Side-chain replacements in a nanobody against 2-iminobutanoate/2-iminopropanoate deaminase

The target is 2-iminobutanoate/2-iminopropanoate deaminase: MNEAIKTEKAPKAVGAYSQAIKAGGYLYTSGQIPIDPKTGVFVEGGVEAQTKQVMENLKQVIQEAGLDFDDVIKTTIYILDMGDFAAVNKVYEQYFTKTLPARSCVGVASLPKGALVEIELVASYQNK

The starting nanobody, numbered sequentially along its chain, is: AVQLQASGGGFVQPGGSLRLSCAASGFTVRDNQTGWFRQAPGKEREFVSYINDDDGSTYYEDSVKGRFTISRDNSKNTVYLQMNSLRAEDTATYYCAALIPSREEKTVKKYWGQGTQVTVSS

Folding the sequences together gives this model.
Amino acid sequence: MNEAIKTEKAPKAVGAYSQAIKAGGYLYTSGQIPIDPKTGVFVEGGVEAQTKQVMENLKQVIQEAGLDFDDVIKTTIYILDMGDFAAVNKVYEQYFTKTLPARSCVGVASLPKGALVEIELVASYQNK
Amino acid sequence: AVQLQASGGGFVQPGGSLRLSCAASGFTVRDNQTGWFRQAPGKEREFVSYINDDDGSTYYEDSVKGRFTISRDNSKNTVYLQMNSLRAEDTATYYCAALIPSREEKTVKKYWGQGTQVTVSS
């Protein structure tokens, strides 16, 4: 049986999904949108503020699973407007200090609740 | 134009109840996140409660949980805050607020209503 990760320090799962699943020596997260877990609403501001909240939400999920950003092997970034890539990257890159994960970045037609950015990741337990 | 009009404040004794209303125009409360903040004299404005757009889930600041209930009536485009078991520390100006995404400006903007005074005193 796969192990579900749950923390109140990240936005609650409000549907048929888990914040993350541990399976096969890996951790797979749901995509995070820029909701503040304390208020349940979006952070005020543009794409940099939203990316920061997304990364902080991911941080809380992976820490609950006993991992950190050095354990991340793959990220997928969904952006509403690809013209924002540089601004998203400016915030995103601050969370990685060692071997950088593989990364996909794609522009999409829409994101949940009108978010400008959504990010998911895969991390490995190999060094734990 | 986005407008939020808060009403329902007043004087009440400790342990009493009040219901605040926030009538919205220029956006729909069903499709946007709307809530309440409060500001006591000499203090910063603090989060009280939000109700989410599509699923209607609710969030509360810890000190009001179990005493305050946020709700909405989509047909009247209005959000309510039912305040029960009021305490002296609940005395504040209460403001409703809405978070509205703007794709053109690539941001989420917060809009404020005018405040309504709640005073809890013997």

All structures and affinity changes here are computational predictions, not measurements.

1. S57I, in CDR2, is expected to reduce affinity relative to the starting design. The binder's serine has no stable contact with the target, and with isoleucine the complex cannot be modelled reliably, so contacts offer no explanation. The starting design remains the template, meaning the best design so far, from which the next candidate is made and against which it is compared.

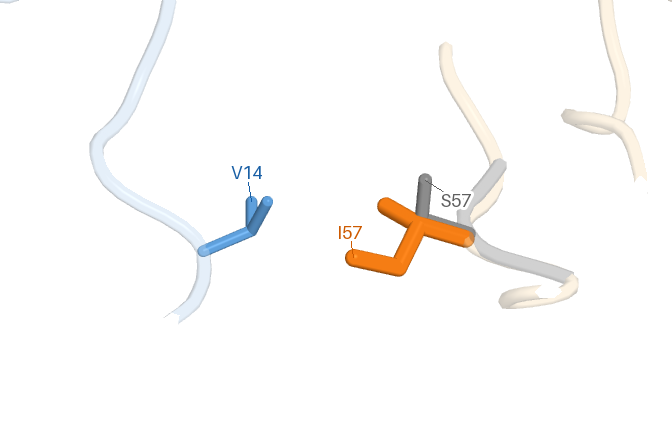
S57I near target V14, with the old side chain in gray, the new one in orange and the target in blue. Each close-up shows one of several predicted models, with close polar atoms joined by dashes; the text counts only contacts that most of the models share.

2. Y59R leaves predicted affinity about the same. This CDR2 tyrosine rests against target T39 and G40. Arginine instead lies along target K38 and T39 and hydrogen-bonds to the P37 backbone, but it also brings its positive charge close to target K12. Repulsion may cancel the benefit of the new bond, and the template keeps Y59.

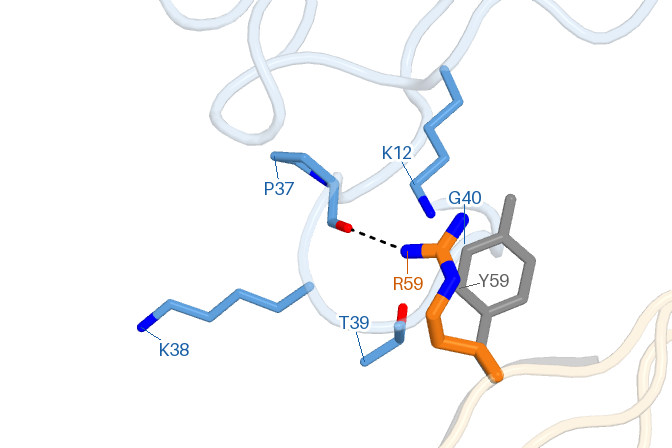
Y59R with target K12 and the stretch from P37 to G40.

3. N52L+P101N is expected to enhance affinity greatly. In CDR2, N52 only grazes target G40, whereas leucine makes a hydrophobic contact with target V41. In CDR3, P101 hardly reaches target K113, whereas asparagine hydrogen-bonds to the backbone of K113 and G114, which a proline side chain cannot do. Binder K106 also gains contact with target L116. Both replacements plausibly suit their surroundings, though this candidate cannot divide the credit between them. It becomes the template.

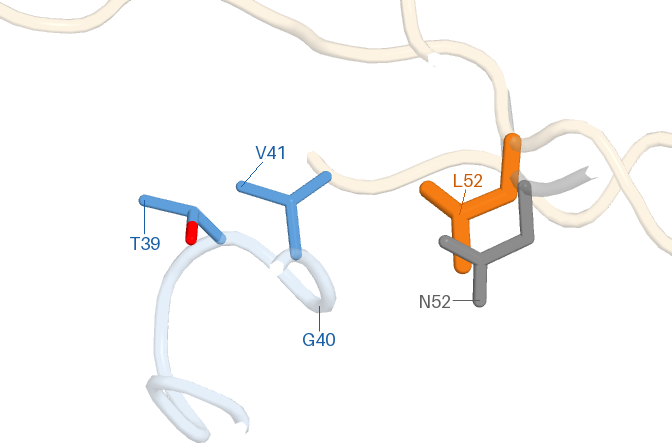
N52L beside target T39, G40 and V41.

4. With R103K+V108I, both in CDR3, affinity is expected to fall. R103 brushes target G114, and lysine finds no lasting partner. Isoleucine preserves what V108 does, touching target F42 and E44 and forming a backbone-to-backbone hydrogen bond with G45. However, binder N101 loses its bond to the target K113 backbone. Either replacement might have nudged the loop, and neither is kept.

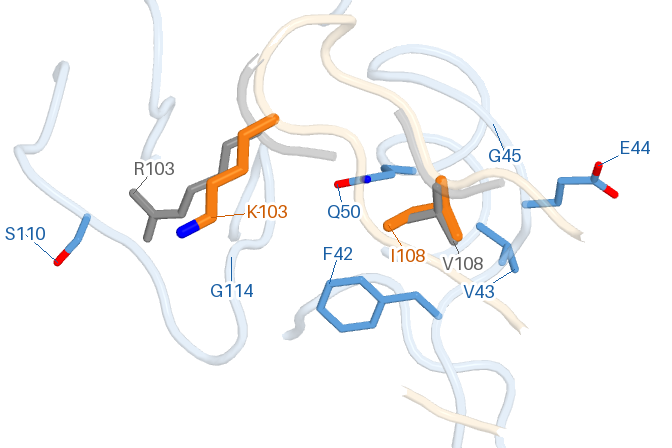
R103K+V108I with target F42 to G45, Q50, S110 and G114.

5. V108G+K109H is expected to reduce affinity sharply and is discarded. Glycine removes the side chain that meets target F42 and E44 and makes CDR3 more flexible, while histidine replaces a lysine that only skims target E44. Losing the valine is a plausible cause, but the replacements come together and yield no trustworthy model of the complex.

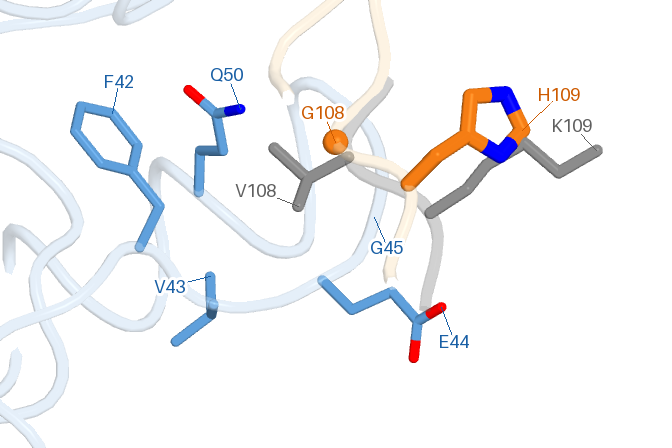
V108G+K109H with target F42 to G45 and Q50.

6. A large loss of affinity is predicted for L52N+N101V. Binder position 52 gives up target V41 for glancing contacts with G40 and K113. Valine at 101 settles against target F42 and G114, but has no polar group to reproduce the asparagine's bonds to the target backbone. The new nonpolar contact apparently cannot cover the combined losses, so the template stands.

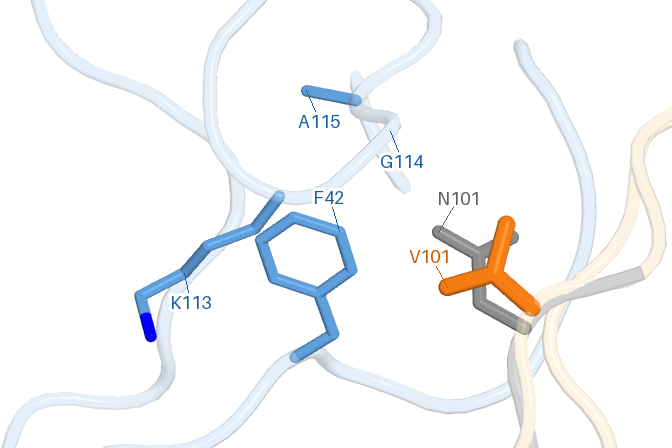
N101V among target F42, K113, G114 and A115.

7. L52N alone is expected to reduce affinity. Asparagine here hydrogen-bonds to target K113 and the G40 backbone, while the leucine's contact with V41 disappears. An amide must shed water to form such bonds, which may leave little net gain. This isolates a benefit from L52, which stays. The loss is also smaller than in candidate 6, suggesting that N101V carries its own cost there.

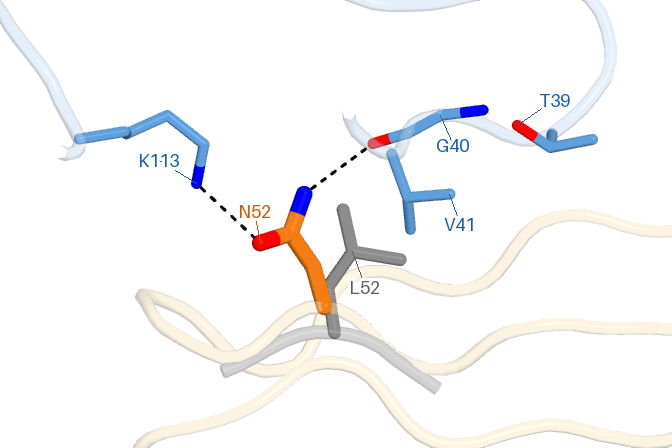
L52N with target T39, G40, V41 and K113.

8. V108N is expected to reduce affinity substantially. Asparagine retains the contact with target F42 and the main-chain bond to G45, and adds a hydrogen bond to the V43 backbone. It no longer rests against target E44, though, and binder N101 loses its bond to target K113. Valine's compact, branched shape seems to matter more than an extra polar interaction, perhaps because it helps seat CDR3. The template retains V108.

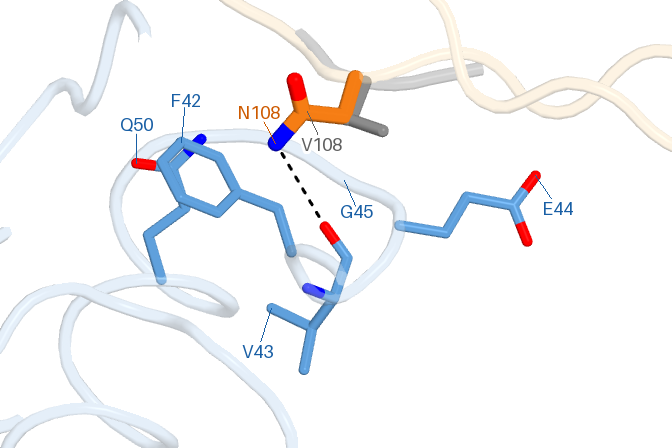
V108N alongside target F42 to G45 and Q50.

9. For D54Y+V108R, predicted affinity drops steeply, and the pair is set aside. D54 in CDR2 sits at the fringe of target K113, so tyrosine removes a negative charge near that lysine. Arginine puts a long, charged chain where valine fits against target F42 and E44. Either could be harmful, but the binder's placement is too uncertain to assign new contacts.

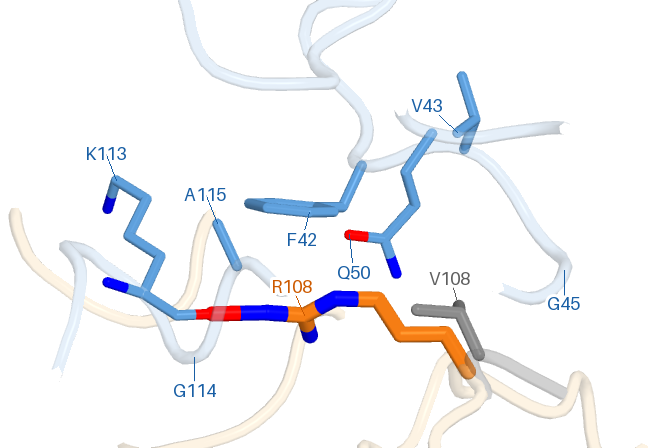
V108R with target F42, V43, G45, Q50 and K113 to A115.

10. Y50W+L52T, both in CDR2, is expected to lower affinity. Tryptophan covers target T39 and V41 just as tyrosine does, so the larger ring finds no new partner. Threonine touches target G40 in place of the leucine's V41, and binder D54 comes against target K113. Less hydrophobic surface at 52 or excess bulk at 50 could account for the result. Neither replacement carries forward.

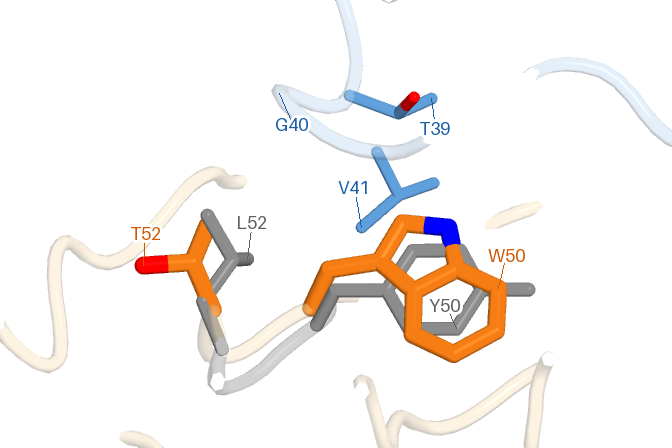
Y50W+L52T next to target T39, G40 and V41.

11. Q33F+Y59W gives weaker predicted binding. In CDR1, phenylalanine meets target V41 as glutamine does. W59 keeps target T39 and G40, reaches K12 and hydrogen-bonds to the K38 backbone, while binder framework residue F47 also gains target K38. Against that, binder L52 loses target V41, and binder K65 approaches the similarly charged target K12. The larger rings may shift the binder unfavorably despite the added contacts, and the template is unchanged.

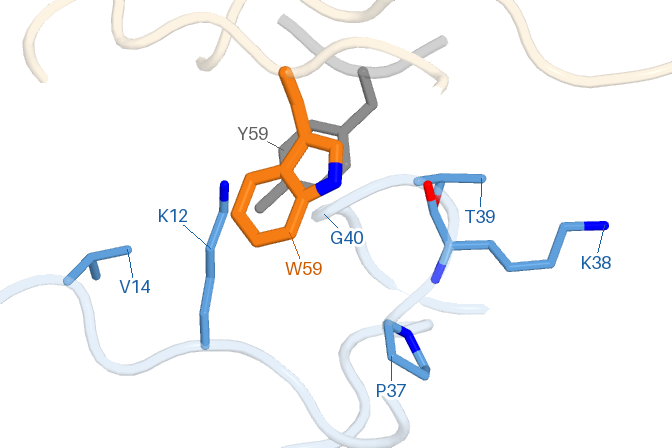
Y59W with target K12, V14 and P37 to G40.

12. L99V, in CDR3, is expected to enhance affinity. Both side chains lie against target V41, and binder L52 actually loses V41 and now rests on target G40, so the contacts do not readily explain the gain. One possibility is that the shorter, beta-branched valine holds the same hydrophobic contact with less crowding. This candidate becomes the template, carrying N52L+L99V+P101N.

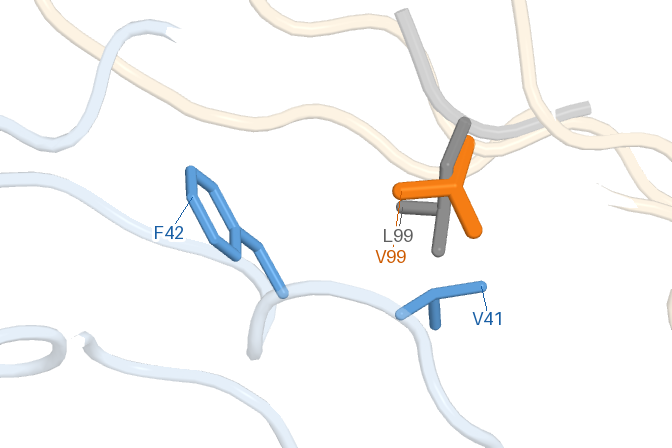
L99V beside target V41 and F42.

13. L52N+N101P, which restores both starting residues, is expected to reduce affinity greatly. Position 52 trades target G40 for a faint touch on K113. Proline sits against target F42 and G114 but forfeits the hydrogen bonds to the K113 and G114 backbone. Binder R103 gains contact with target L80 and a bond to the A109 backbone, apparently without compensating. L52 and N101 thus remain valuable as a pair alongside V99, and both stay.

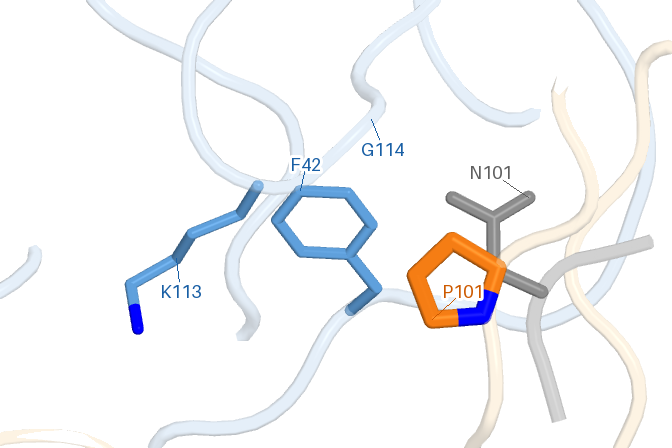
N101P with target F42, K113 and G114.

14. Much lower affinity is predicted for N101P+V108T, so it is not adopted. Proline touches target F42 and again lacks the bonds to K113 and G114. The template's V108 contacts target F42, V43 and E44; threonine lets go of F42, keeps the G45 backbone bond and adds a hydrogen bond to target Q50. Binder R103 again reaches target L80 and A109. The lost asparagine bonds are a likely cause, though this pair alone cannot establish that.

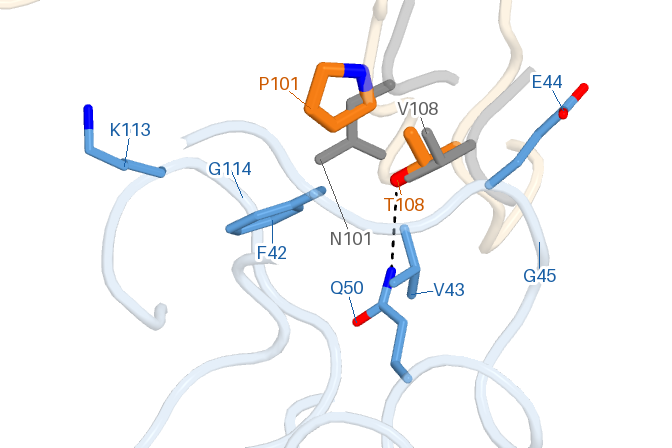
N101P+V108T with target F42 to G45, Q50, K113 and G114.

15. L52Y+N101F is expected to cut affinity heavily. Tyrosine leaves target G40 and only skirts F42 and K113. Phenylalanine leans on target G114 and L116 but cannot replace the amide's hydrogen bonds. Elsewhere, binder D31 and Q33 gain hydrogen bonds to target K113 and F42 respectively, binder Y50 loses target T39, and binder K65 nears the positive target K12. These scattered changes suggest that the interface rearranges to accommodate the rings. Neither is kept.

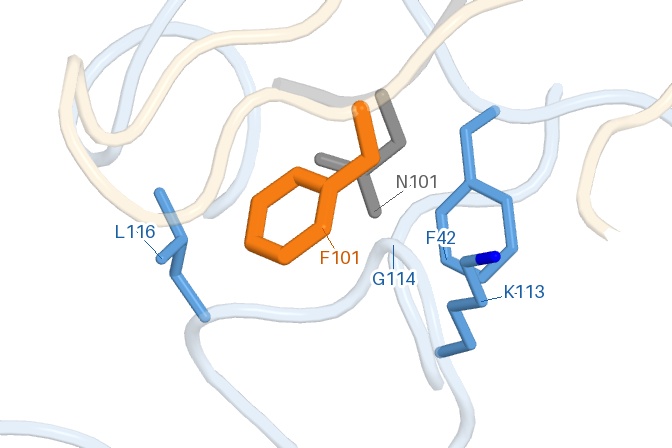
N101F among target F42, K113, G114 and L116.

16. N101R on its own is expected to reduce affinity. Arginine lies against target F42 and K113 and still bonds to the K113 backbone, but the bond to G114 is gone. So is the salt bridge between binder D53 and target K113, perhaps because the added positive charge disturbs that lysine. The short, neutral asparagine appears to suit this loop better and remains in the template.

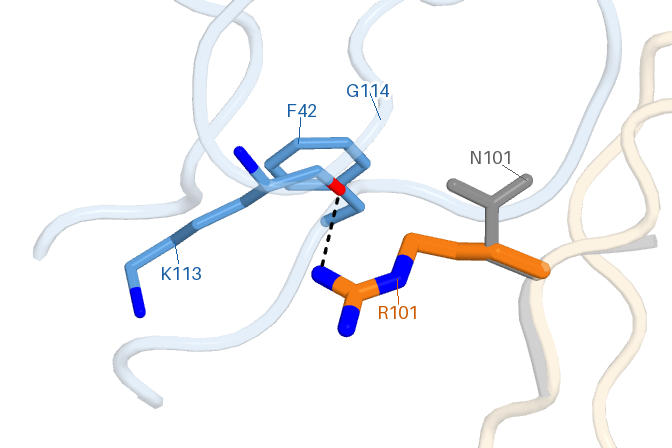
N101R next to target F42, K113 and G114.

17. V108T is expected to leave affinity essentially unchanged, and the template keeps valine. Threonine has nearly the same shape and preserves the contacts with target F42, V43 and E44 and the backbone bond to G45. Binder N101 loses its bond to target G114 but gains contact with F42, while binder R103 reaches target L80. This tolerance points to N101P as the main liability in candidate 14.

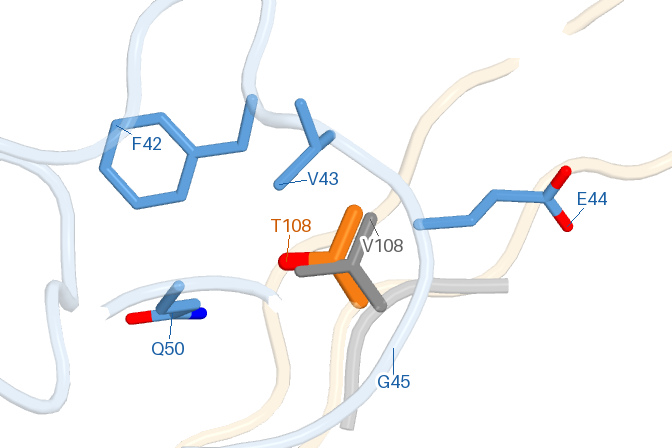
V108T alongside target F42 to G45 and Q50.

The best design overall is candidate 12, N52L+L99V+P101N, which has a confidently modelled interface and much higher predicted affinity than the start: AVQLQASGGGFVQPGGSLRLSCAASGFTVRDNQTGWFRQAPGKEREFVSYILDDDGSTYYEDSVKGRFTISRDNSKNTVYLQMNSLRAEDTATYYCAAVINSREEKTVKKYWGQGTQVTVSS

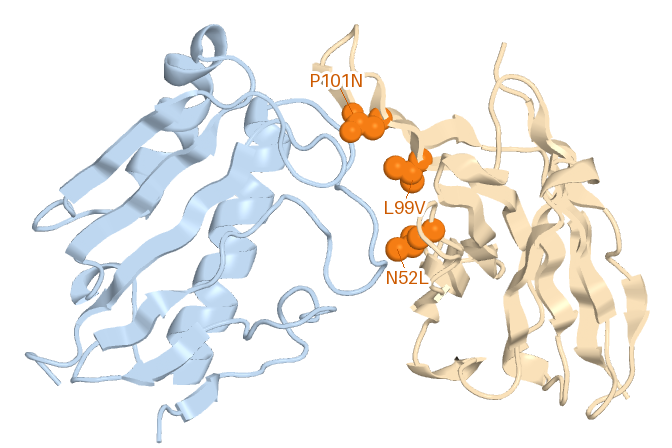
The final complex, with the target in pale blue, the binder in pale orange and the side chains of N52L+L99V+P101N as orange spheres.

The predictions favor a binder that covers the target's T39 to V41 loop with closely fitting, largely nonpolar surface. Binder Q33, F47, Y50, L52, Y59 and V99 provide it, with leucine preferred over asparagine at 52 and valine over leucine at 99. Along target F42 to G45, binder position 108 is best served by a small, beta-branched residue, valine or threonine. Nearby, binder T107 bonds to the target G45 and G46 backbone, and binder K110 meets target E44.

At target K113 and G114, the preference is for asparagine at binder 101, a short, neutral side chain that can hydrogen-bond to the backbone. Salt bridges link binder D53 to target K113 and binder K106 to target D81 and D84, although no candidate replaces either binder residue.

The predictions argue against proline, hydrophobic residues or arginine at 101, and against asparagine at 108. Glycine or larger residues at 108 and bulkier rings at 33, 50, 52 and 59 also fare poorly, but that evidence comes only from paired replacements. Added contacts and hydrogen bonds do not by themselves raise predicted affinity, particularly when existing ones are displaced.